Engineer: The target is a HicB family antitoxin from *Ligilactobacillus salivarius*, and the binder is an antibody Fv, a VH and VL pair. Both are numbered sequentially along each chain.

Target sequence: MQEVMSYRGYKGTIEYSLEDNVLHGEVLGIRSLLSYEGNTLQELKDDFEDTIDDYFECCKNHNMTPEKPYKQNIVINLEPDL

Starting VH and VL: VH: DVQLQESGPSLVKPSQTLSLTCSVTGDSSTSPLSSWIRKFPGNRLEYMGYVYYDGDTAYNPSLKSRISITRDTSKNQYYLDLNSVTTEDTATYYCANGSLRYWGQGTLVTVSA VL: DIVLTQSPATLSVTPGNSVSLSCRASQSLARFVHWYQQKSHESPRLLIKAARSNVSGIPSRFSGSGSGTDFTLSINSVETEDFGMYFCQQAFNVPFTFGGGTKLEIK

Modelled complex:
Amino acid sequence: MQEVMSYRGYKGTIEYSLEDNVLHGEVLGIRSLLSYEGNTLQELKDDFEDTIDDYFECCKNHNMTPEKPYKQNIVINLEPDL
Amino acid sequence: DVQLQESGPSLVKPSQTLSLTCSVTGDSSTSPLSSWIRKFPGNRLEYMGYVYYDGDTAYNPSLKSRISITRDTSKNQYYLDLNSVTTEDTATYYCANGSLRYWGQGTLVTVSA
Amino acid sequence: DIVLTQSPATLSVTPGNSVSLSCRASQSLARFVHWYQQKSHESPRLLIKAARSNVSGIPSRFSGSGSGTDFTLSINSVETEDFGMYFCQQAFNVPFTFGGGTKLEIK
Repeated sequence: MQEVMSYRGYKGTIEYSLEDNVLHGEVLGIRSLLSYEGNTLQELKDDFEDTIDDYFECCKNHNMTPEKPYKQNIVINLEPDL
Repeated sequence: DVQLQESGPSLVKPSQTLSLTCSVTGDSSTSPLSSWIRKFPGNRLEYMGYVYYDGDTAYNPSLKSRISITRDTSKNQYYLDLNSVTTEDTATYYCANGSLRYWGQGTLVTVSA
Repeated sequence: DIVLTQSPATLSVTPGNSVSLSCRASQSLARFVHWYQQKSHESPRLLIKAARSNVSGIPSRFSGSGSGTDFTLSINSVETEDFGMYFCQQAFNVPFTFGGGTKLEIK
């Protein structure tokens, strides 16, 4: 569960919530706060990909270029330098 | 799961800096972004900004000259500084994760002479 | 800033009846609108994410609909624990603005 998902050049985290019994995550490296969730890994992956597709459509509707991720792999390698 | 808790003074005088701490417990290895939100009297919510794991920030433009959000990864804490407060900054302050799935309990800060 | 306009500001309802709360965005948001419940002296609680997706652990009487600029939160058969404030919020563009809220109160 520490690997990230990738789709269309975007990475997304995989996290499990014990309290809610659900897989969830966030798209990395952009200023928009895009999250997704699913009850299975396949559902999570589908929701992640749908989220990215919707992000592109939303950017198009705002006449904006989708932001390219500026951070990669930061979450799965959380051994921060201080 | 992630738990968040705000701490800091409940009373601040005008023109001073409001300083709050958010302490995070639980697994935060996959959620690198931390947010501050405040709720004014009258039930209006305002997103204040966030800090990324590496210190990058994004602030509400209405606050950008007064706000600083920072973090200490070794303590699993992040901090809000709001400079030059007025009575209009009286609010309940919340910290939350980036997706706003997990919120702290909130702390009321009153700005009064 | 993207403005979210919630209506009505206050909604009085007898428990057992159903209600719908409106959130309208000043710009198209696809499905990047979330709904929160906040009861007195509590923190906001995420109810509905991405306009329509129920959050695990939230009663099935809560549902969301809409896309683009018009979003609705529906509560089937309101229960007494449902009274409080309801907020919509957009997470597409900074600042991630909230609506002004709808107060749900007992009639």

Which surface of the target does the binder cover?

Analyst: VL sits mainly on a helical face with D47, T51, D54, Y55, C58 and H62, and on the neighbouring loop S32 to L34. VL R31 pairs its positive charge with D47 and D54, while VL F32 and F92 lay aromatic rings on the helix. VH covers strand and loop residues, including S17, E26, L33, K71 and I74. No laboratory binding data stand behind any of this: the structures and outcomes alike are computed.

Engineer: Trial 1 combines VH S31→N and Y102→F with VL F32→L and N54→S. What is at stake?

Analyst: VL F32 covers L34, T51, D54, Y55 and C58, and VH Y102 hydrogen-bonds to S17. VH S31 and VL N54 have only marginal contacts. The model predicts essentially unchanged affinity, so the parent sequence stays. VL L32 keeps L34, D54 and C58 but loses T51 and Y55; VH F102 gives up the S17 bond and rests on H24. Leucine is still greasy, which may soften the loss of the ring, though the mutations aren't separated.

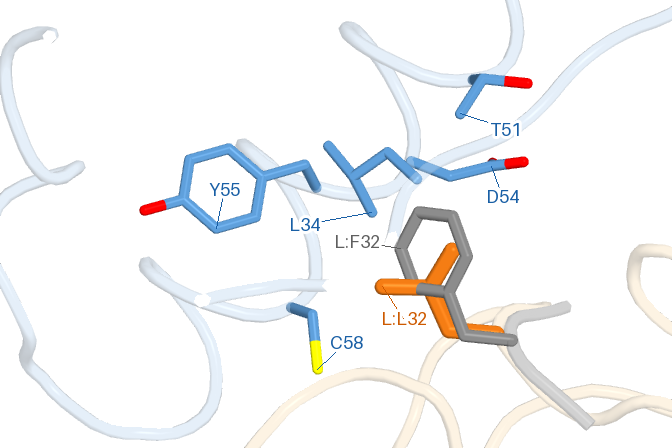
Close-up of VL F32→L, old side chain gray and new one orange, with target residues L34, T51, D54, Y55 and C58 in blue. Only one of the repeated predictions is pictured each time, with dashes for its possible hydrogen bonds; the discussion ignores those that don't recur across predictions.

Engineer: Trial 2 tests VH Y53→W, T57→E and S99→A, plus VL S56→M, on that same parent sequence.

Analyst: VH Y53 packs against I74, T57 makes a backbone hydrogen bond to R31, and S99 makes one to E26. VL S56 lies on D20 and V22. Again, the prediction is no clear change, and the parent sequence is kept. W53 reaches L28 as well as I74, and M56 holds the same two residues as serine did. Against that, the T57 bond and the salt bridge from VH D56 to K71 disappear. Gains and losses may offset each other, but the contacts can't prove it.

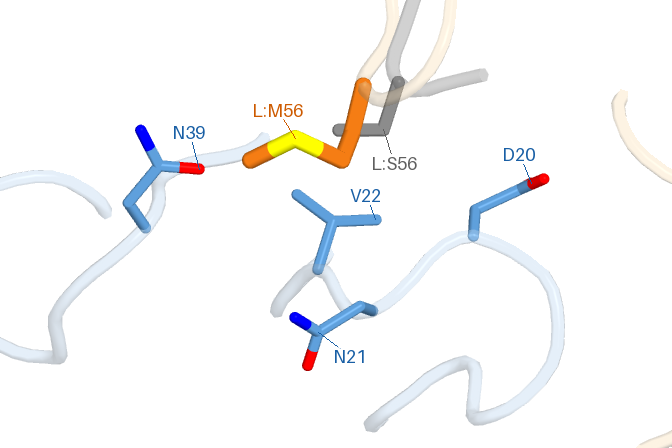
Close-up of VL S56→M with target residues D20, N21, V22 and N39.

Engineer: Trial 3 is VH T30→S with VH Y53→R. Does a positive charge at 53 change the picture?

Analyst: T30 hydrogen-bonds to E15, and Y53 rests on I74. By the model, this pair is neither more nor less likely to bind, so the parent sequence stands. S30 is left with a marginal contact to E15, R53 moves to L78, and the D56 salt bridge to K71 is lost again. The contacts don't explain why the losses cost so little.

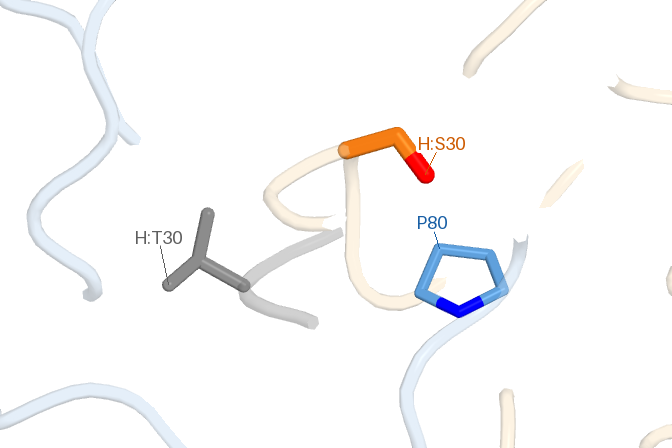
Close-up of VH T30→S near target residue P80, with the old binder laid onto the new pose.

Engineer: Trial 4 keeps T30→S but pairs it with VL N54→L.

Analyst: The old T30 contact is with E15, and VL N54 only grazes E37. Predicted affinity stays level, and the parent sequence is unchanged. This time S30 retains both the hydrogen bond and the packing on E15, while L54 grazes E37 just as asparagine did. Serine keeps threonine's hydroxyl, a plausible reason the swap is tolerated.

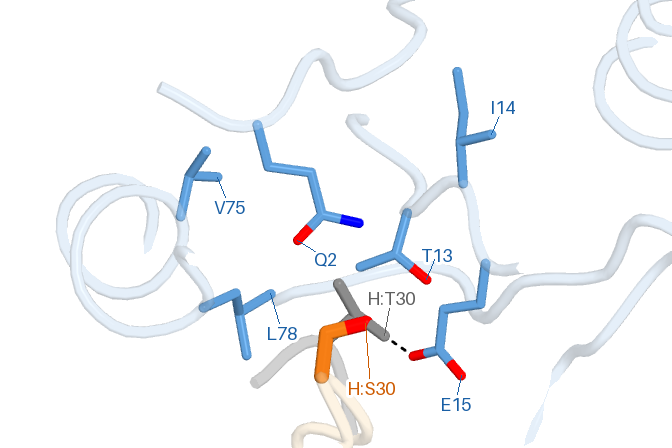
Close-up of VH T30→S with target residues Q2, T13, I14, E15, V75 and L78.

Engineer: Trial 5 has four mutations: VH S31→T, G98→V and R101→K, and VL F92→Y.

Analyst: VH R101 forms salt bridges with D20 and E37. VL F92 packs on Y55, C58, C59, H62 and M64, and its backbone bonds to S32. VH S31 and G98 contribute little. The combination is expected to reduce affinity, so it is dropped. Y92 keeps most of its contacts but loses H62; K101 barely reaches D20, and the pose shifts, costing VH D1 its hold on S17. The weakened R101 contacts may contribute, but no single mutation can be blamed.

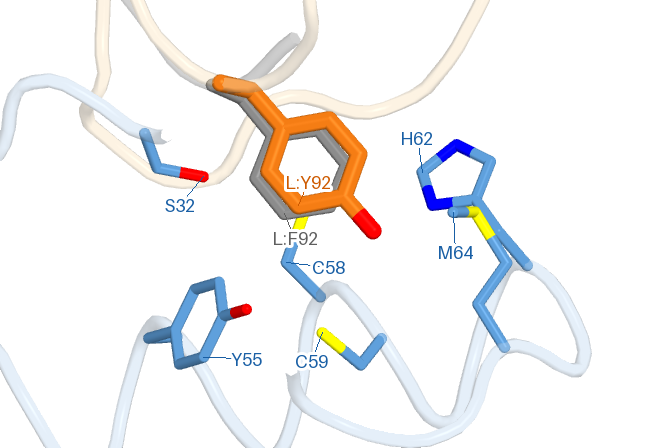
Close-up of VL F92→Y with target residues S32, Y55, C58, C59, H62 and M64.

Engineer: Trial 6 changes VH L33→Y, S34→L and D56→E, with VL N93→V.

Analyst: VH L33 packs on the target's L33, and D56 has its salt bridge to K71. VH S34 and VL N93 have no steady contact. This set is predicted to bind more tightly, and it becomes the new parent sequence. Y33 still covers the target's L33 and adds a hydrogen bond to the backbone of I30. E56 now lies against Y70 instead of pairing with K71. A tyrosine can combine ring packing with a polar bond, which may help, but the four mutations share the credit.

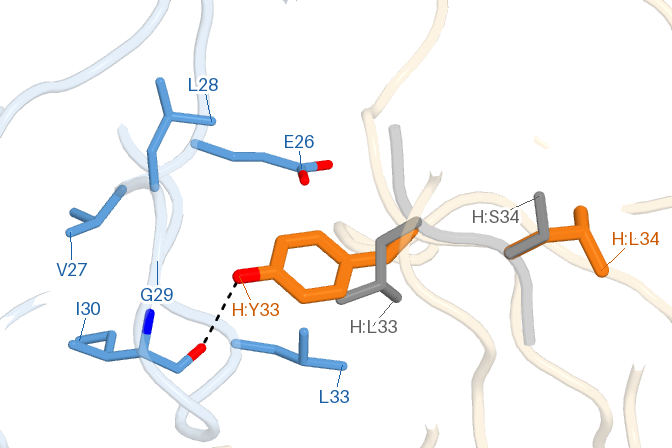
Close-up of VH L33→Y and S34→L with target residues E26, V27, L28, G29, I30 and L33.

Engineer: Trial 7 is a single mutation on the new parent, VH Y52→H.

Analyst: Y52 hydrogen-bonds to the backbone of G29. Replacing it is predicted to make little difference, so Y52 remains. H52 finds no steady partner, which suggests that the tyrosine's bond to G29 adds little in this pose.

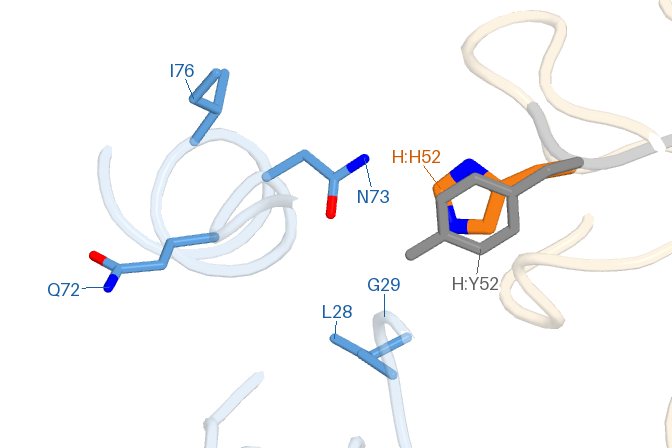
Close-up of VH Y52→H with target residues L28, G29, Q72, N73 and I76.

Engineer: Trial 8 returns to VL position 92 with F92→Q, alongside VH T30→M.

Analyst: F92 still covers Y55, C58, C59, H62 and M64, while T30 now only brushes E15. The pair is predicted to bind much more weakly, and the parent sequence is retained. Q92 keeps its backbone bond to S32 but packs only on C58; M30 just brushes N77. Losing a large aromatic ring from this patch is the likelier cause, though T30→M can't be excluded.

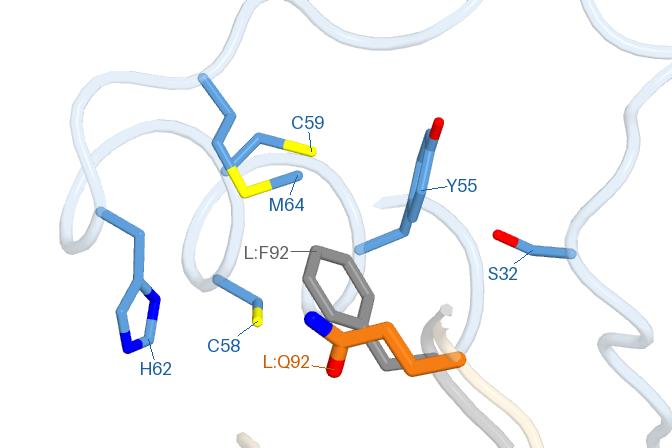
Close-up of VL F92→Q with target residues S32, Y55, C58, C59, H62 and M64.

Engineer: Trial 9 is VH S29→N alone.

Analyst: S29 has no steady contact with the target. The model sees no meaningful shift in affinity, and S29 stays. N29 makes no steady contact either, consistent with a position at the edge of the interface.

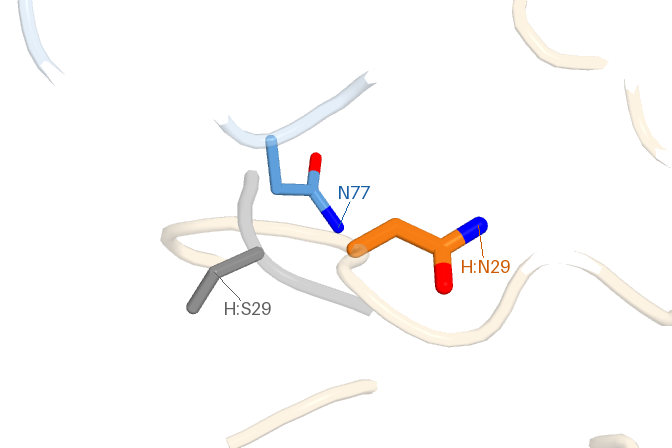
Close-up of VH S29→N with target residue N77.

Engineer: Trial 10 goes back to VH position 52, with Y52→F alone. That removes just a hydroxyl.

Analyst: It also removes the bond to the backbone of G29. Even so, the mutation is expected to enhance affinity by a large margin, and F52 enters the parent sequence. The pose shifts: F52 packs on R31 and Y70, VH Y50 now contacts R31, and E56 forms a salt bridge with it. VH D1 loses some contacts with S17 and L18. The likely reason is that a ring without a polar hydroxyl settles more readily against Y70 and R31.

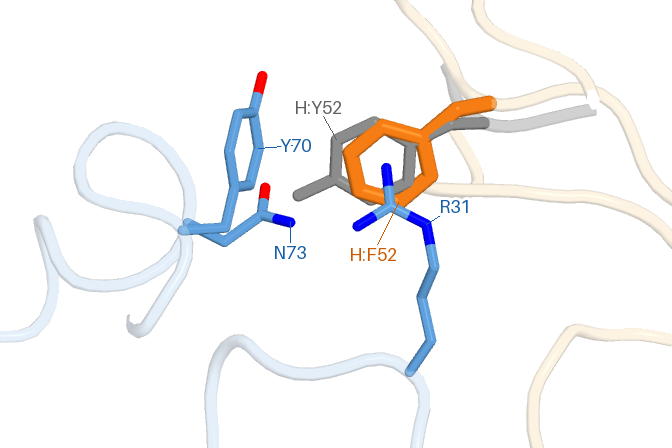
Close-up of VH Y52→F with target residues R31, Y70 and N73, the old binder laid onto the new pose.

Engineer: Trial 11 puts an acid there, VH F52→E. K71 is nearby, after all.

Analyst: F52 holds R31 and Y70 at this point. With glutamate, the design is less likely to bind, by the model, so F52 stays. E52 does gain a salt bridge with K71 and a hydrogen bond to Y70. But the pose shifts, and VH Y50 loses R31 along with F52's own packing there. The new charge pair apparently doesn't repay the lost aromatic contacts.

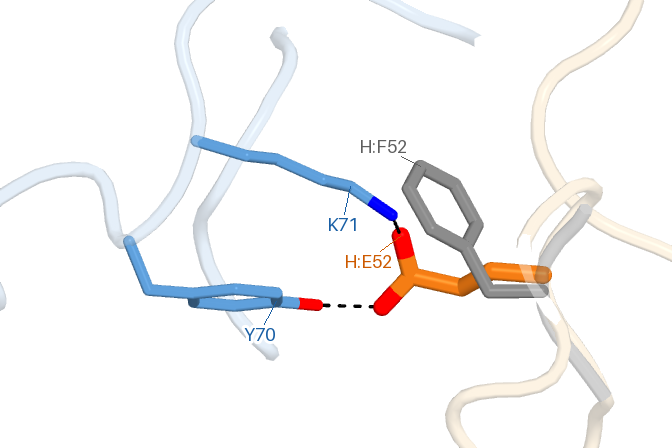
Close-up of VH F52→E with target residues Y70 and K71, the old binder laid onto the new pose.

Engineer: Trial 12 is VH E56→H.

Analyst: E56 has its salt bridge with R31. The mutation is predicted to bind more weakly, and E56 is kept. H56 packs on Y70, but the salt bridge is gone, the pose shifts, and VL R31 loses its contacts with T51. Histidine lacks the negative charge that suits the target's arginine, a likely part of the loss.

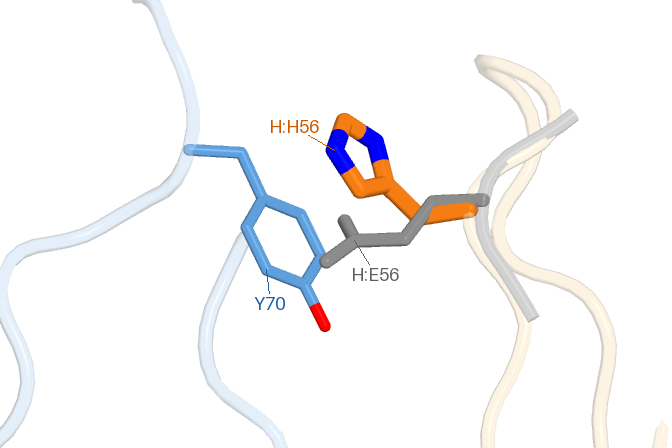
Close-up of VH E56→H with target residue Y70, the old binder laid onto the new pose.

Engineer: Trial 13 adds two isoleucines in VL, V33→I and S53→I.

Analyst: V33 makes no steady contact with the target, and S53 packs on E37. Together they are predicted to improve binding, and both join the parent sequence. I53 spreads over S35, Y36 and E37, while I33 still touches nothing steadily. The larger greasy side chain at 53 probably helps by covering more surface, but I33 could contribute indirectly.

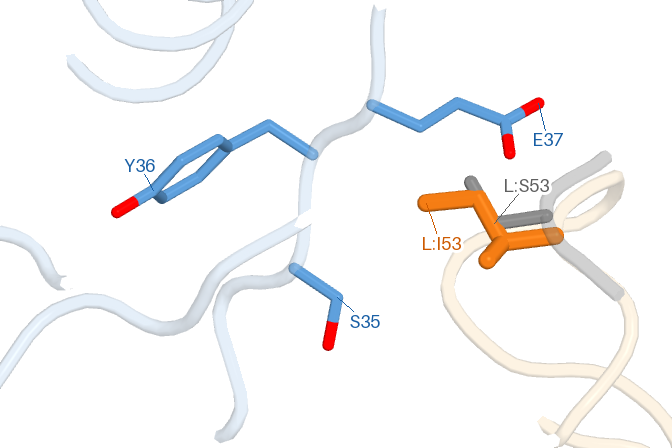
Close-up of VL S53→I with target residues S35, Y36 and E37.

Engineer: Trial 14 is VH S31→R, a positive charge near acidic residues.

Analyst: S31 merely grazes N77. Predicted affinity hardly moves, so S31 remains. R31 in VH does form a salt bridge with E26, and VH P32 now packs on Y70. The contacts alone don't say why these gains bring no predicted benefit.

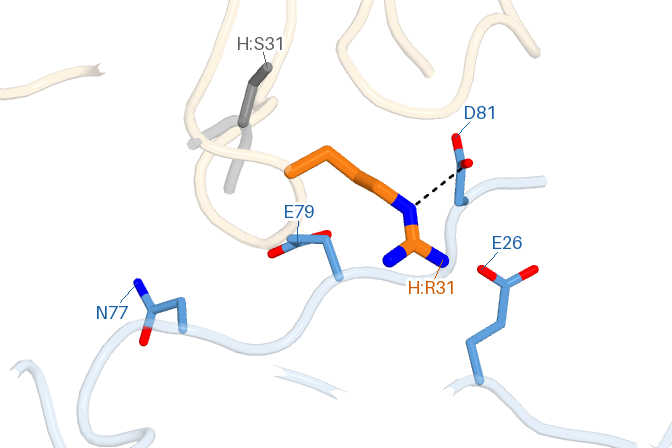
Close-up of VH S31→R with target residues E26, N77, E79 and D81.

Engineer: Trial 15 pairs VH P32→S with VH N97→D.

Analyst: P32 has a faint contact with N77, and N97 has none that is steady. The two are predicted to be neutral, and the parent sequence is left as it was. S32 and D97 make no steady contacts, and VH T30 stops packing on E79. Little was held at either position, which fits the flat result.

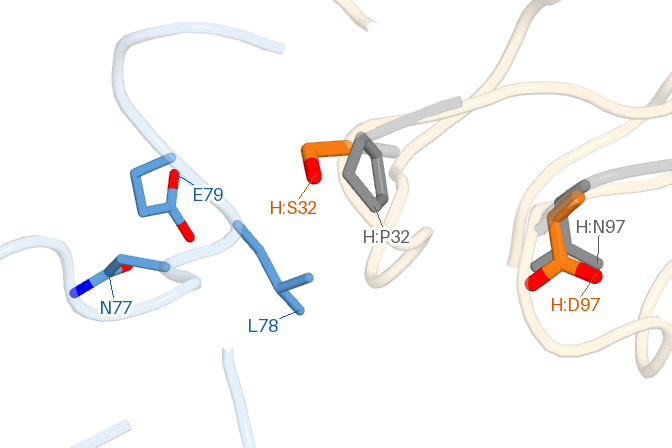
Close-up of VH P32→S and N97→D with target residues N77, L78 and E79.

Engineer: So which sequence is the overall best, and what does it carry?

Analyst: It is the parent sequence from trial 13, predicted to bind far more tightly than the start. It carries VH L33→Y, S34→L, Y52→F and D56→E, and VL V33→I, S53→I and N93→V.

Final VH and VL: VH: DVQLQESGPSLVKPSQTLSLTCSVTGDSSTSPYLSWIRKFPGNRLEYMGYVFYDGETAYNPSLKSRISITRDTSKNQYYLDLNSVTTEDTATYYCANGSLRYWGQGTLVTVSA VL: DIVLTQSPATLSVTPGNSVSLSCRASQSLARFIHWYQQKSHESPRLLIKAARINVSGIPSRFSGSGSGTDFTLSINSVETEDFGMYFCQQAFVVPFTFGGGTKLEIK

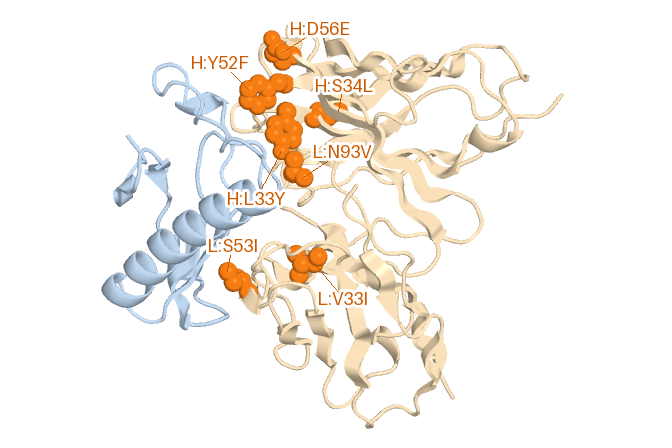
The whole final complex, target pale blue and binder pale orange, with the side chains that differ from the start as orange spheres.

Engineer: What does this target want from a binder?

Analyst: The predictions favor an aromatic, nonpolar side chain at VH 52, against R31 and Y70. Phenylalanine beats tyrosine there in a single swap, histidine offers no gain over tyrosine, and glutamate is worse than phenylalanine. With F52 in place, VH 56 favors a negative charge facing R31; histidine is worse.

At VL 92, keep phenylalanine over Y55, C58, C59, H62 and M64. Both trials that replace it do worse, glutamine's by far, though each includes other mutations. VL R31, which pairs with D47 and D54, is never mutated, but a positive charge clearly suits those acids. Tyrosine at VH 33 and isoleucine at VL 53 look favorable, with credit shared among their companions.

Avoid trading aromatic packing for a lone charge pair: E52 gains K71 and still loses ground, and the VH S31→R salt bridge to E26 brings no predicted gain. Expect little from the VH edge at 29 and 31, where single swaps are neutral.